# Shaping a nanobody against SepF

The target is the cell division protein SepF from a Candidatus Aenigmatarchaeota archaeon. Its binding site combines a helical face with neighbouring strands and loops.

Target sequence: MGLLSDLFKGLKAEEDLMEVPEEGEERPRVNVRVEKLHDFVDVERISRLLKEGNIIFLKTAELQKKDLGEFQNSVQKLKRNCTQFGWDIVGLEEGYLILTPAFARIER

Starting nanobody: QVQLVESGGGLVQAGGSLRLSCAASGSIFGVLYEGWYRQAPGKQRELVAAILSETDIKYADSVKGRFTLSRDNAKNTVYLQMNSLKPEDTAVYYCNVFSVDNYWGQGTQVTVSS

Co-folded model of the target and the binder:
């Protein structure tokens, strides 16, 4: 009976479509993004990337040299966001930061 | 909890010198900059000098050529050598370490008499 066979094929196709696996179902990938902090407004962009589950390697040396006050305010805001969302943040040499989403911690 | 301990403040005549020291009681991981701020009565706290990297030290214009910031890694101590002191240098001087968290000393008084 071709009708029942066609119905089952349609159901299987629909099931495949209904549960479109994103790449994470095979083996979740965590992206490490290399980003630059240009000004205080970038704090929101970096925070959004962390909410999306990215690890951030953040270059800050240019902002630090340009405006130490804005640099300090930006990093303090990032720290407050990290505390709020359970993220982690640490400074490295030469004005780099590492930021990690909630599933990761930076061992010190 | 790491504490910053300042020393070396005091009373000095104009033209004189002082050396401030700031020792940390333990290691602070991930230092982004460290140095000194000062606050005169009735004024906002202002940057005096900061080490941004091994080769990059920032000074306030008002102290350039007179003050020298340095670090002794073995002693975990930051120094501020203050020469040719002027009455306008009178302030409470604060050690500051910024690692993401902001660490401050209690402050040490520097008074420069005319």
């Amino acid at each position: 009976m071709g009708l029942l066979s066609d119905l089952f094929k349609g159901l299987k196709a629909e099931e495949d479509l209904m549960e479109v696996p994103e790449e994470g179902e095979e083996r979740p990938r965590v992206n490490v993004r290399v980003e630059k902090l240009h000004d205080f407004v970038d704090v929101e962009r970096i925070s959004r990337l962390l909410k999306e589950g990215n690890i951030i390697f953040l270059k800050t040396a240019e902002l630090q040299k340009k405006d130490l006050g804005e640099f300090q305010n930006s990093v303090q805001k990032l720290k407050r966001n990290c505390t709020q969302f359970g993220w982690d943040i640490v400074g490295l040499e030469e004005g780099y930061l590492i930021l990690t989403p909630a599933f990761a911690r930076i061992e010190r | 909890q790491v504490q910053l301990v300042e020393s070396g403040g005091g009373l000095v005549q104009a033209g004189g010198s002082l050396r401030l020291s700031c020792a940390a009681s333990g290691s602070i991981f991930g230092v982004l900059y460290e140095g000194w701020y000062r606050q005169a009565p009735g004024k906002q706290r202002e940057l005096v000098a900061a080490i941004l990297s091994e080769t990059d030290i920032k000074y306030a214009d008002s102290v350039k050529g007179r003050f020298t910031l340095s670090r002794d890694n073995a002693k975990n101590t930051v120094y501020l050598q203050m020469n040719s002191l002027k009455p306008e240098d009178t302030a409470v001087y604060y050690c500051n370490v910024f690692s993401v968290d902001n660490y401050w000393g209690q402050g040490t008084q520097v008074t420069v008499s005319s």

All structures and outcomes here are computed from models of the interface, not measured. Residues are numbered sequentially along each chain, not by an antibody scheme.

The helical part of the site runs from target A61 to K79, and the strands contribute I89 to L92 and G95 to L97. Each step changes the binder, starting from the best design so far, called the parent sequence.

## CDR1 and CDR3

What do V31I and N96M do together? Binder V31, in CDR1, grazes target L92, while N96, in CDR3, has no regular partner.

The pair is predicted to bind better and enters the parent sequence. I31 still only grazes target L92, and M96 just reaches target Q72, so the contacts do little to explain the gain.

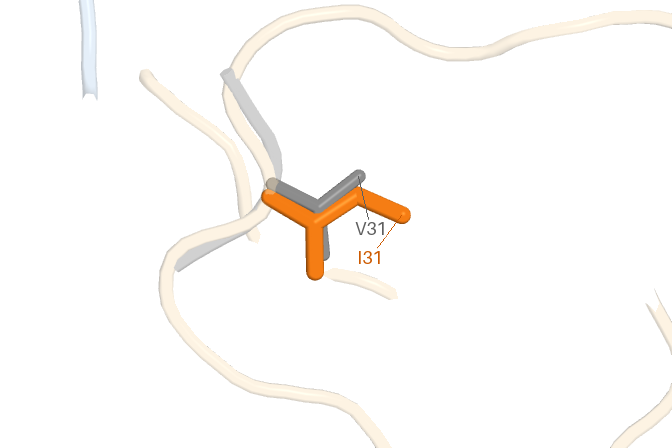
V31I, with the old side chain gray and the new one orange; target residues, blue in close-ups, are too distant to be drawn here. Throughout, dashed lines are the polar contacts of just the one model drawn; the text follows the consensus of the predictions, so the two can differ.

What follows from F98I and N102G? Binder F98 rests against target F71, Q72, V75 and Q76, and binder N102 hydrogen-bonds to Q72.

Predicted binding is far worse, so the parent sequence stays. Neither new residue holds a contact, and the backbone of binder L32 loses its hydrogen bond to target Q64. The smaller side chains probably cannot reach the helix.

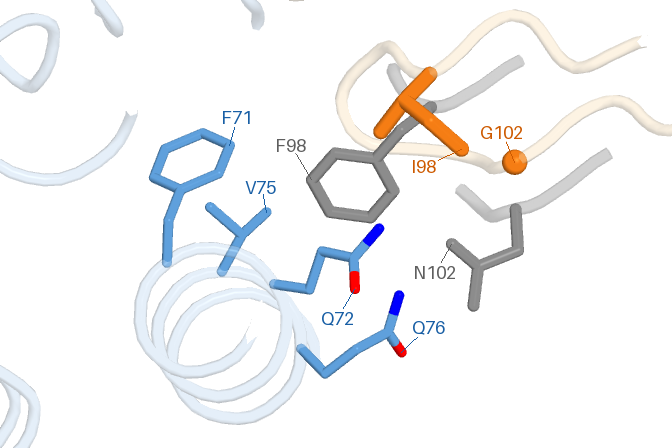
F98I and N102G beside target F71, Q72, V75 and Q76.

How does the design respond to I31V with E34M? Binder I31 lightly touches target L92, and E34 has no lasting target contact.

It is predicted to bind worse, and both changes are dropped. Contacts at these positions look the same, but binder L32 loses its backbone bond to target Q64. An indirect effect on the shape of CDR1 is possible.

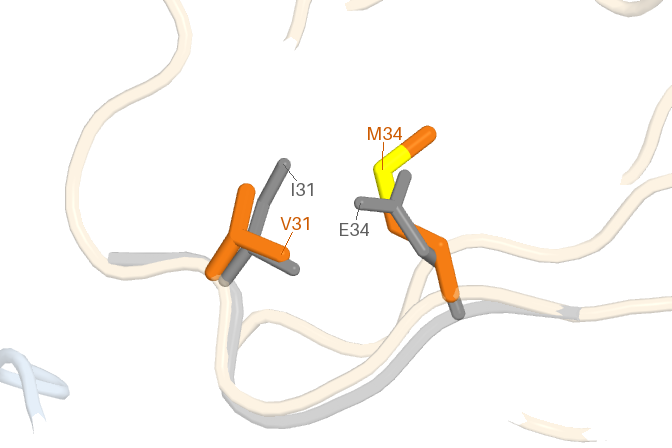
I31V and E34M, with no target residue near enough to draw.

What about M96N with S99A? Binder M96 skims target Q72, while S99 has no consistent partner.

Predicted binding is about the same, and the parent sequence is retained. Neither new residue engages the target, and binder N102 loses its bond to target Q72. Methionine therefore seems dispensable at position 96, at least alongside A99.

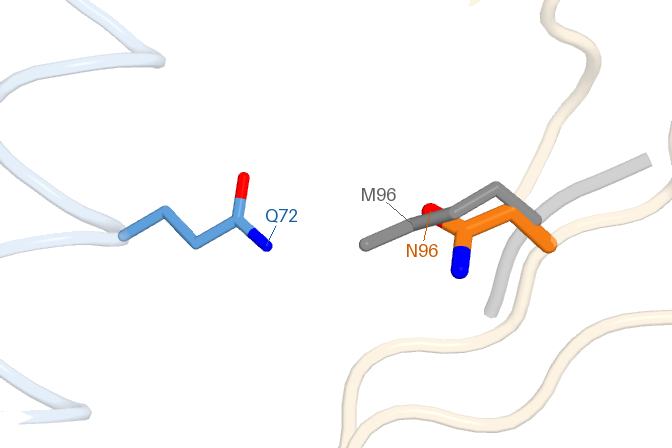
M96N near target Q72.

What happens with F29G and L32Q? Binder F29 lies against target V90 and R108. Binder L32 contacts target F71, G91 and L97, besides bonding to Q64 through its backbone.

This variant is predicted to bind about as well as the parent sequence, which stays in place. G29 makes no steady contact, but Q32 still meets target F71 and L97 and hydrogen-bonds to Q64 and the L92 backbone. Binder K58 gains a bond to the target K65 backbone, while binder V100 leaves target K79. The new polar contacts may offset the lost packing.

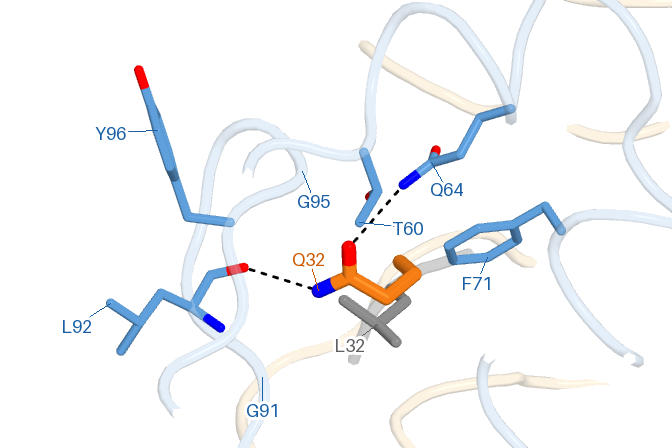
L32Q among target T60, Q64, F71, G91, L92, G95 and Y96.

## The helical face

How do L52F and F98W fare? Binder L52, in CDR2, sits against target Q64, K65 and L68, and binder F98 covers F71, Q72, V75 and Q76.

They are predicted to bind far worse and are discarded. W98 keeps the same partners, but F52 loses target K65. The bonds from binder L32 to target Q64 and from binder N102 to target Q72 also disappear, suggesting that the added bulk shifts the binder.

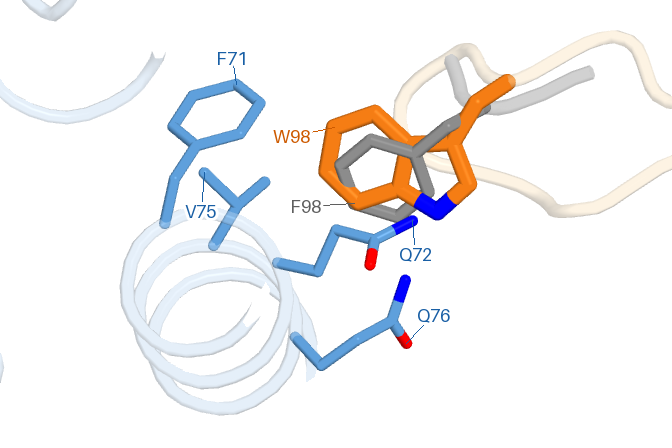
F98W with target F71, Q72, V75 and Q76.

What if the same residues, L52 against target Q64, K65 and L68 and F98 further along the helix, undergo L52N and F98R?

The prediction is far worse binding, so neither change is kept. The binder cannot be placed reliably, leaving its contacts unknown. Polar and charged groups are plausibly costly to bury against target L68, F71 and V75.

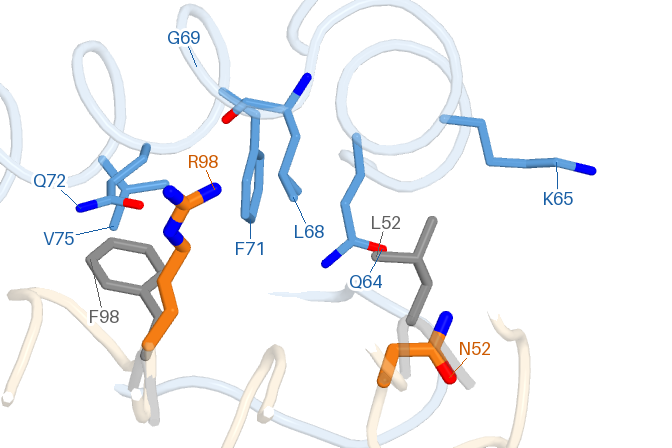
F98R and L52N, overlaid on the earlier design's pose, with target Q64, K65, L68, G69, F71, Q72 and V75.

## Where helix meets strands

What is the effect of I31T with M96N? Binder I31 and M96 make only glancing contact with target L92 and Q72, respectively.

The variant is predicted to bind far worse and is set aside. T31 brushes target G91 through G95, and N96 brushes Q72. Binder F29 loses target V90, and binder L32 loses its backbone bond to Q64. Since M96N was tolerated alongside S99A, the likelier cause is that polar threonine unsettles CDR1, though this step does not isolate it.

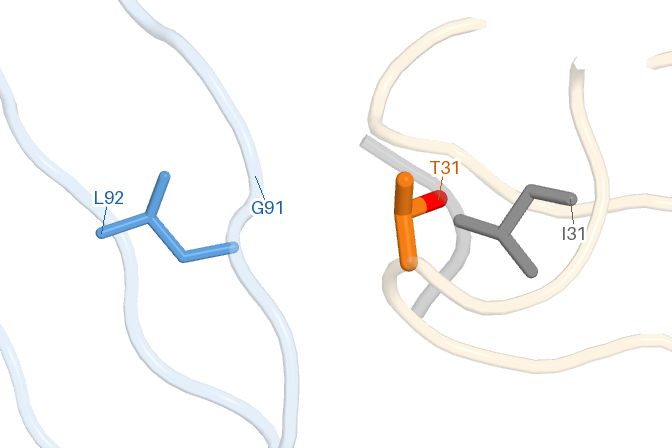
I31T near target G91 and L92.

Where do I31M and L32F lead? Binder I31 lies at the edge of target L92, and L32 fits against target F71, G91 and L97.

They lead to far worse predicted binding, and the parent sequence stands. No dependable binding arrangement emerges. A rigid ring may not fit where leucine does, although I31M could also contribute.

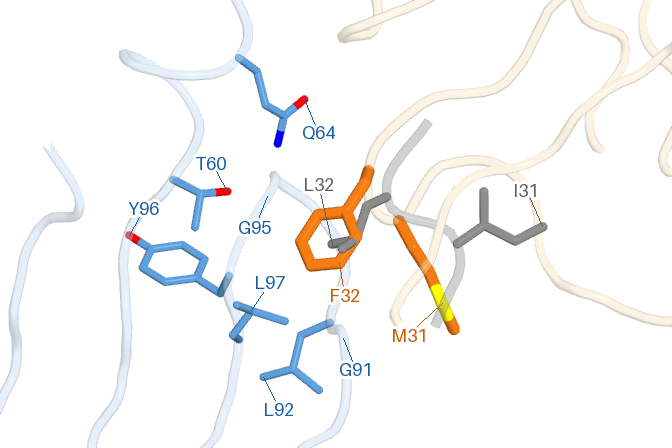
L32F and I31M with target T60, Q64, G91, L92, G95, Y96 and L97.

What comes of L32H and A50D? Binder L32 spans target F71, G91 and L97, while A50, in CDR2, just reaches target L68.

This pair is predicted to bind far worse and is rejected. The model is too uncertain to give contacts. Aspartate would put a charge near the target's hydrophobic L68, and histidine may be the wrong shape for position 32.

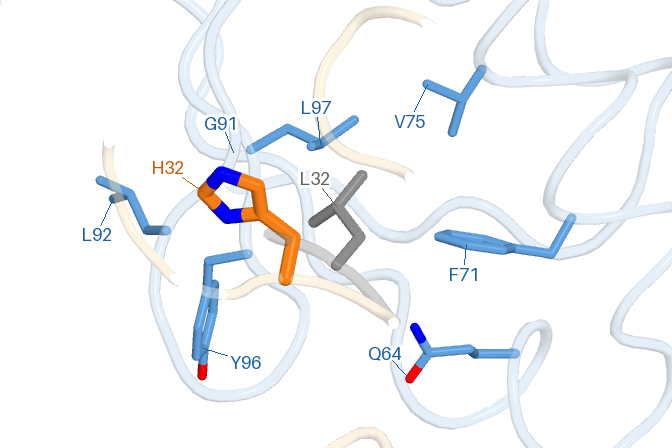
L32H, superimposed on the earlier design's pose, with target Q64, F71, V75, G91, L92, Y96 and L97.

How do L32S and L52K compare with the parent sequence? The first leucine touches target F71, G91 and L97, and the second target Q64, K65 and L68.

Binding is predicted to be far worse, so both leucines remain. The variant has no trustworthy placement. Serine probably leaves a gap, while lysine could repel target K65.

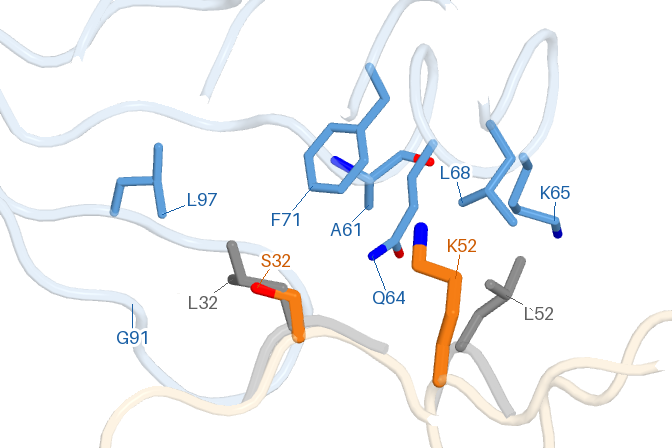
L32S and L52K, laid over the earlier design's pose, with target A61, Q64, K65, L68, F71, G91 and L97.

What does L32A do when paired with N102Y? Binder L32 contacts target Q64, F71, G91 and L97, and binder N102 bonds to Q72.

The design is predicted to bind far worse and goes no further. Y102 keeps the bond and leans on target Q72 and Q76, but A32 loses steady contact. Binder F29 gains target L92, while binder F98 loses Q76. Added contacts elsewhere apparently cannot replace those of leucine, and tyrosine may also crowd F98.

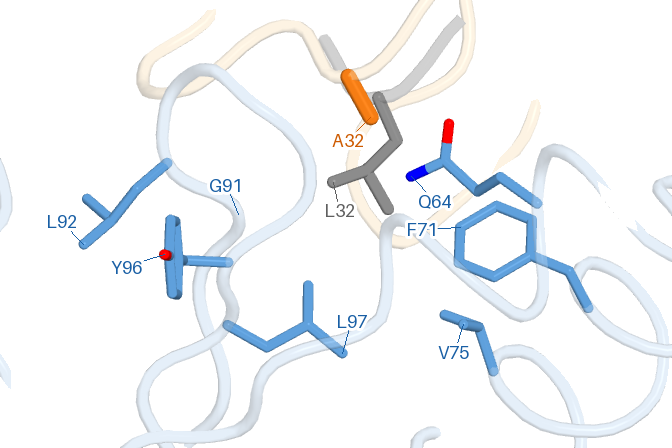
L32A with target Q64, F71, V75, G91, L92, Y96 and L97.

## Around target Q64, K65 and Q72

What results from Y33F and N102S? Binder Y33 lies against target L68 and F71, and both Y33 and N102 hydrogen-bond to target Q72.

The result is predicted to bind better and becomes the parent sequence. F33 contacts target L68, F71 and Q72, S102 preserves a bond to Q72, and binder K58 now meets L68. The tyrosine hydroxyl seems unnecessary, but either change could supply the gain.

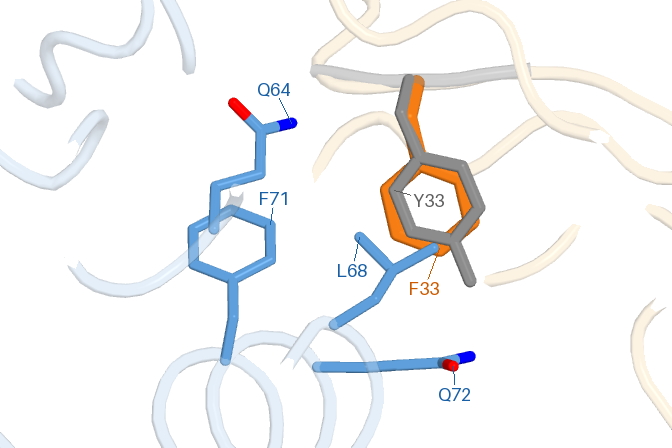
Y33F beside target Q64, L68, F71 and Q72.

How does the binder take D56G with M96N? Binder D56 rests against target K65 and forms a salt bridge with it, while M96 grazes target Q72.

It is predicted to bind far worse, so D56 and M96 stay. N96 still grazes Q72, but G56 has no partner. Binder E54 gains target E94, yet binder L32 and S102 lose their hydrogen bonds and K58 leaves target L68. The salt bridge may help position the whole binder, though M96N could share the blame.

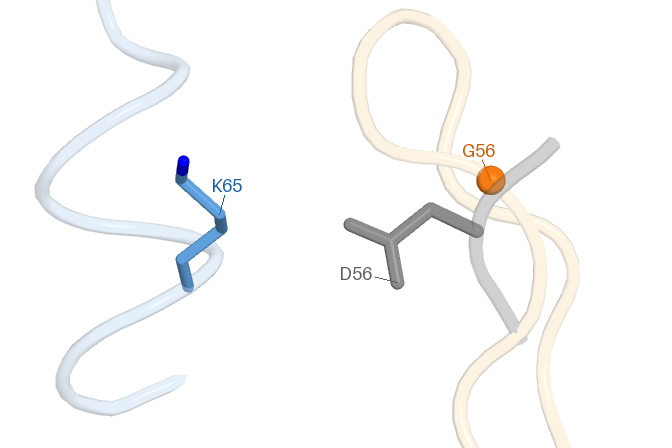
D56G near target K65.

What about L32V with F98L? Binder L32 touches target F71, G91 and L97, and binder F98 touches F71, Q72, V75 and Q76.

Far worse binding is predicted, and neither change carries forward. The complex cannot be modelled with confidence. Both replacements are hydrophobic, which suggests that size and shape also matter at one or both positions.

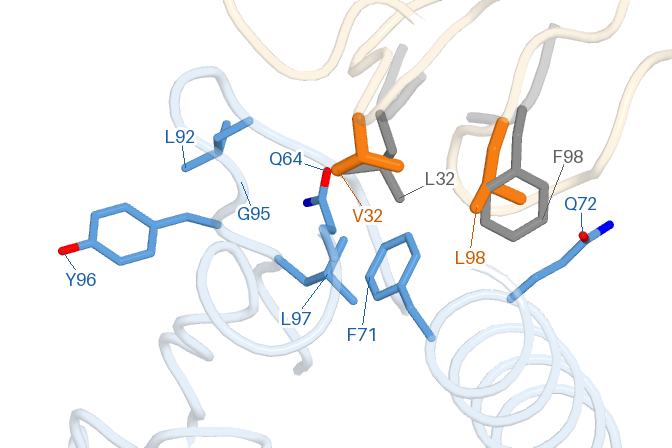
L32V and F98L with target Q64, F71, Q72, L92, G95, Y96 and L97.

What do F33N and S99A bring? Binder F33 lies against target L68, F71 and Q72, and S99 now skims target G91.

Together they are predicted to bind better, and both join the parent sequence. N33 hydrogen-bonds to target Q64 and Q72, while A99 has no regular contact. Binder Y37 gains a bond to Q72, the binder S53 backbone bonds to Q64, and binder L47 meets target L68. In exchange, binder L32 and S102 lose their bonds to Q64 and Q72, and D56 loses its packing against target K65 but keeps the salt bridge. A small amide probably lets the bonding around the target glutamines reorganize, although S99A may contribute.

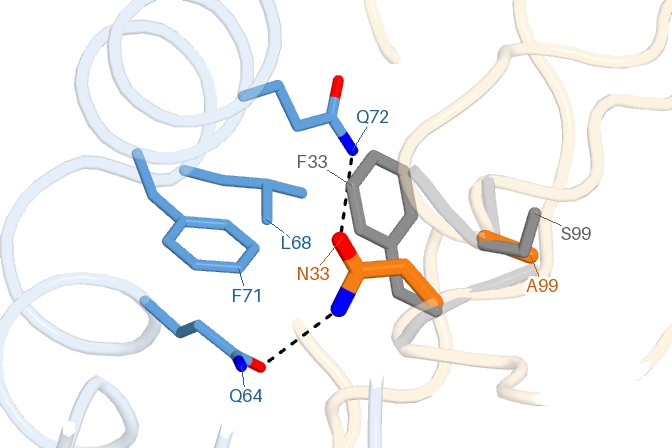
F33N and S99A with target Q64, L68, F71 and Q72.

What is the outcome of L32Y with F98W? Binder L32 rests on target F71, G91 and L97, and binder F98 on F71, Q72, V75 and Q76.

The variant is predicted to bind far worse and is not adopted. Y32 contacts target G91, L92 and E93, while W98 moves to target L68, so both leave F71. Binder N33 loses its bond to target Q72, and binder E54 loses its salt bridge to target K65 and its contact with E94. The larger rings appear to force a different orientation.

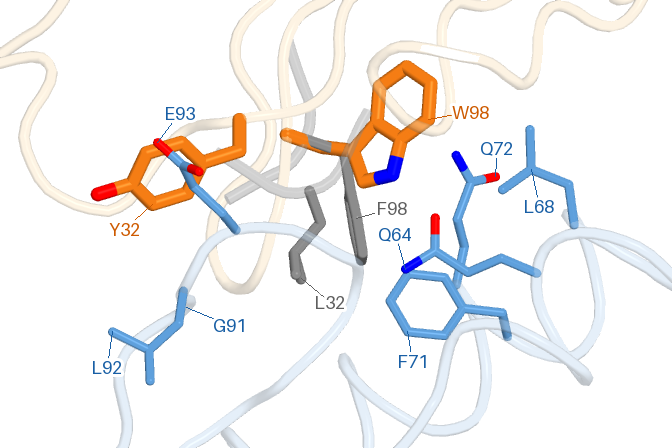
L32Y and F98W, with the old binder overlaid on the new pose, beside target Q64, L68, F71, Q72, G91, L92 and E93.

## The whole interface

The best design carries V31I, Y33N, N96M, S99A and N102S, and is predicted to bind far better than the starting nanobody, with a confidently modelled interface.

Final nanobody: QVQLVESGGGLVQAGGSLRLSCAASGSIFGILNEGWYRQAPGKQRELVAAILSETDIKYADSVKGRFTLSRDNAKNTVYLQMNSLKPEDTAVYYCMVFAVDSYWGQGTQVTVSS

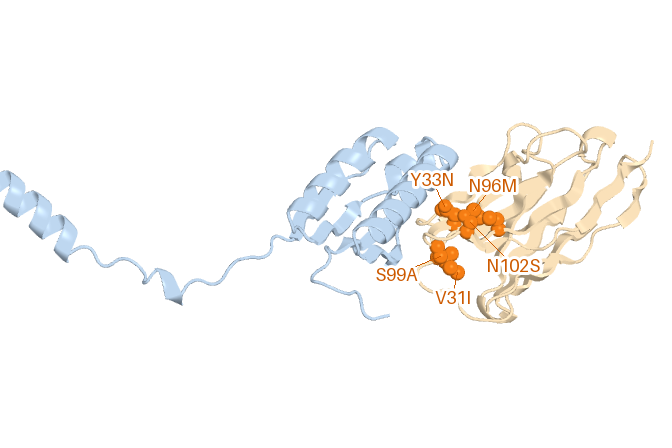
The final complex, with the target pale blue, the binder pale orange and side chains that differ from the start as orange spheres.

The predictions favor a closely fitted hydrophobic centre around target F71, with binder L32 reaching toward the strands and F98 covering the helix. Glutamine is the only tested alternative tolerated at position 32, alongside F29G, and every variant replacing F98 is predicted to bind far worse. Binder L52 and V100 extend the packing, and isoleucine appears preferred at position 31 despite little direct contact.

Around this centre, the models favor polar partners: binder N33, Y37 and S53 for target Q64 and Q72, and binder S102 for Q76. Acidic side chains meet the target's lysines, with binder E54 and D56 at K65 and binder D101 at K79.

Because the changes come in pairs, preferences at single positions remain inferences. Within that limit, the predictions argue against shrinking or enlarging binder L32 and F98, putting bulky or polar groups at position 52, adding a charge at position 50, or removing the acid at position 56.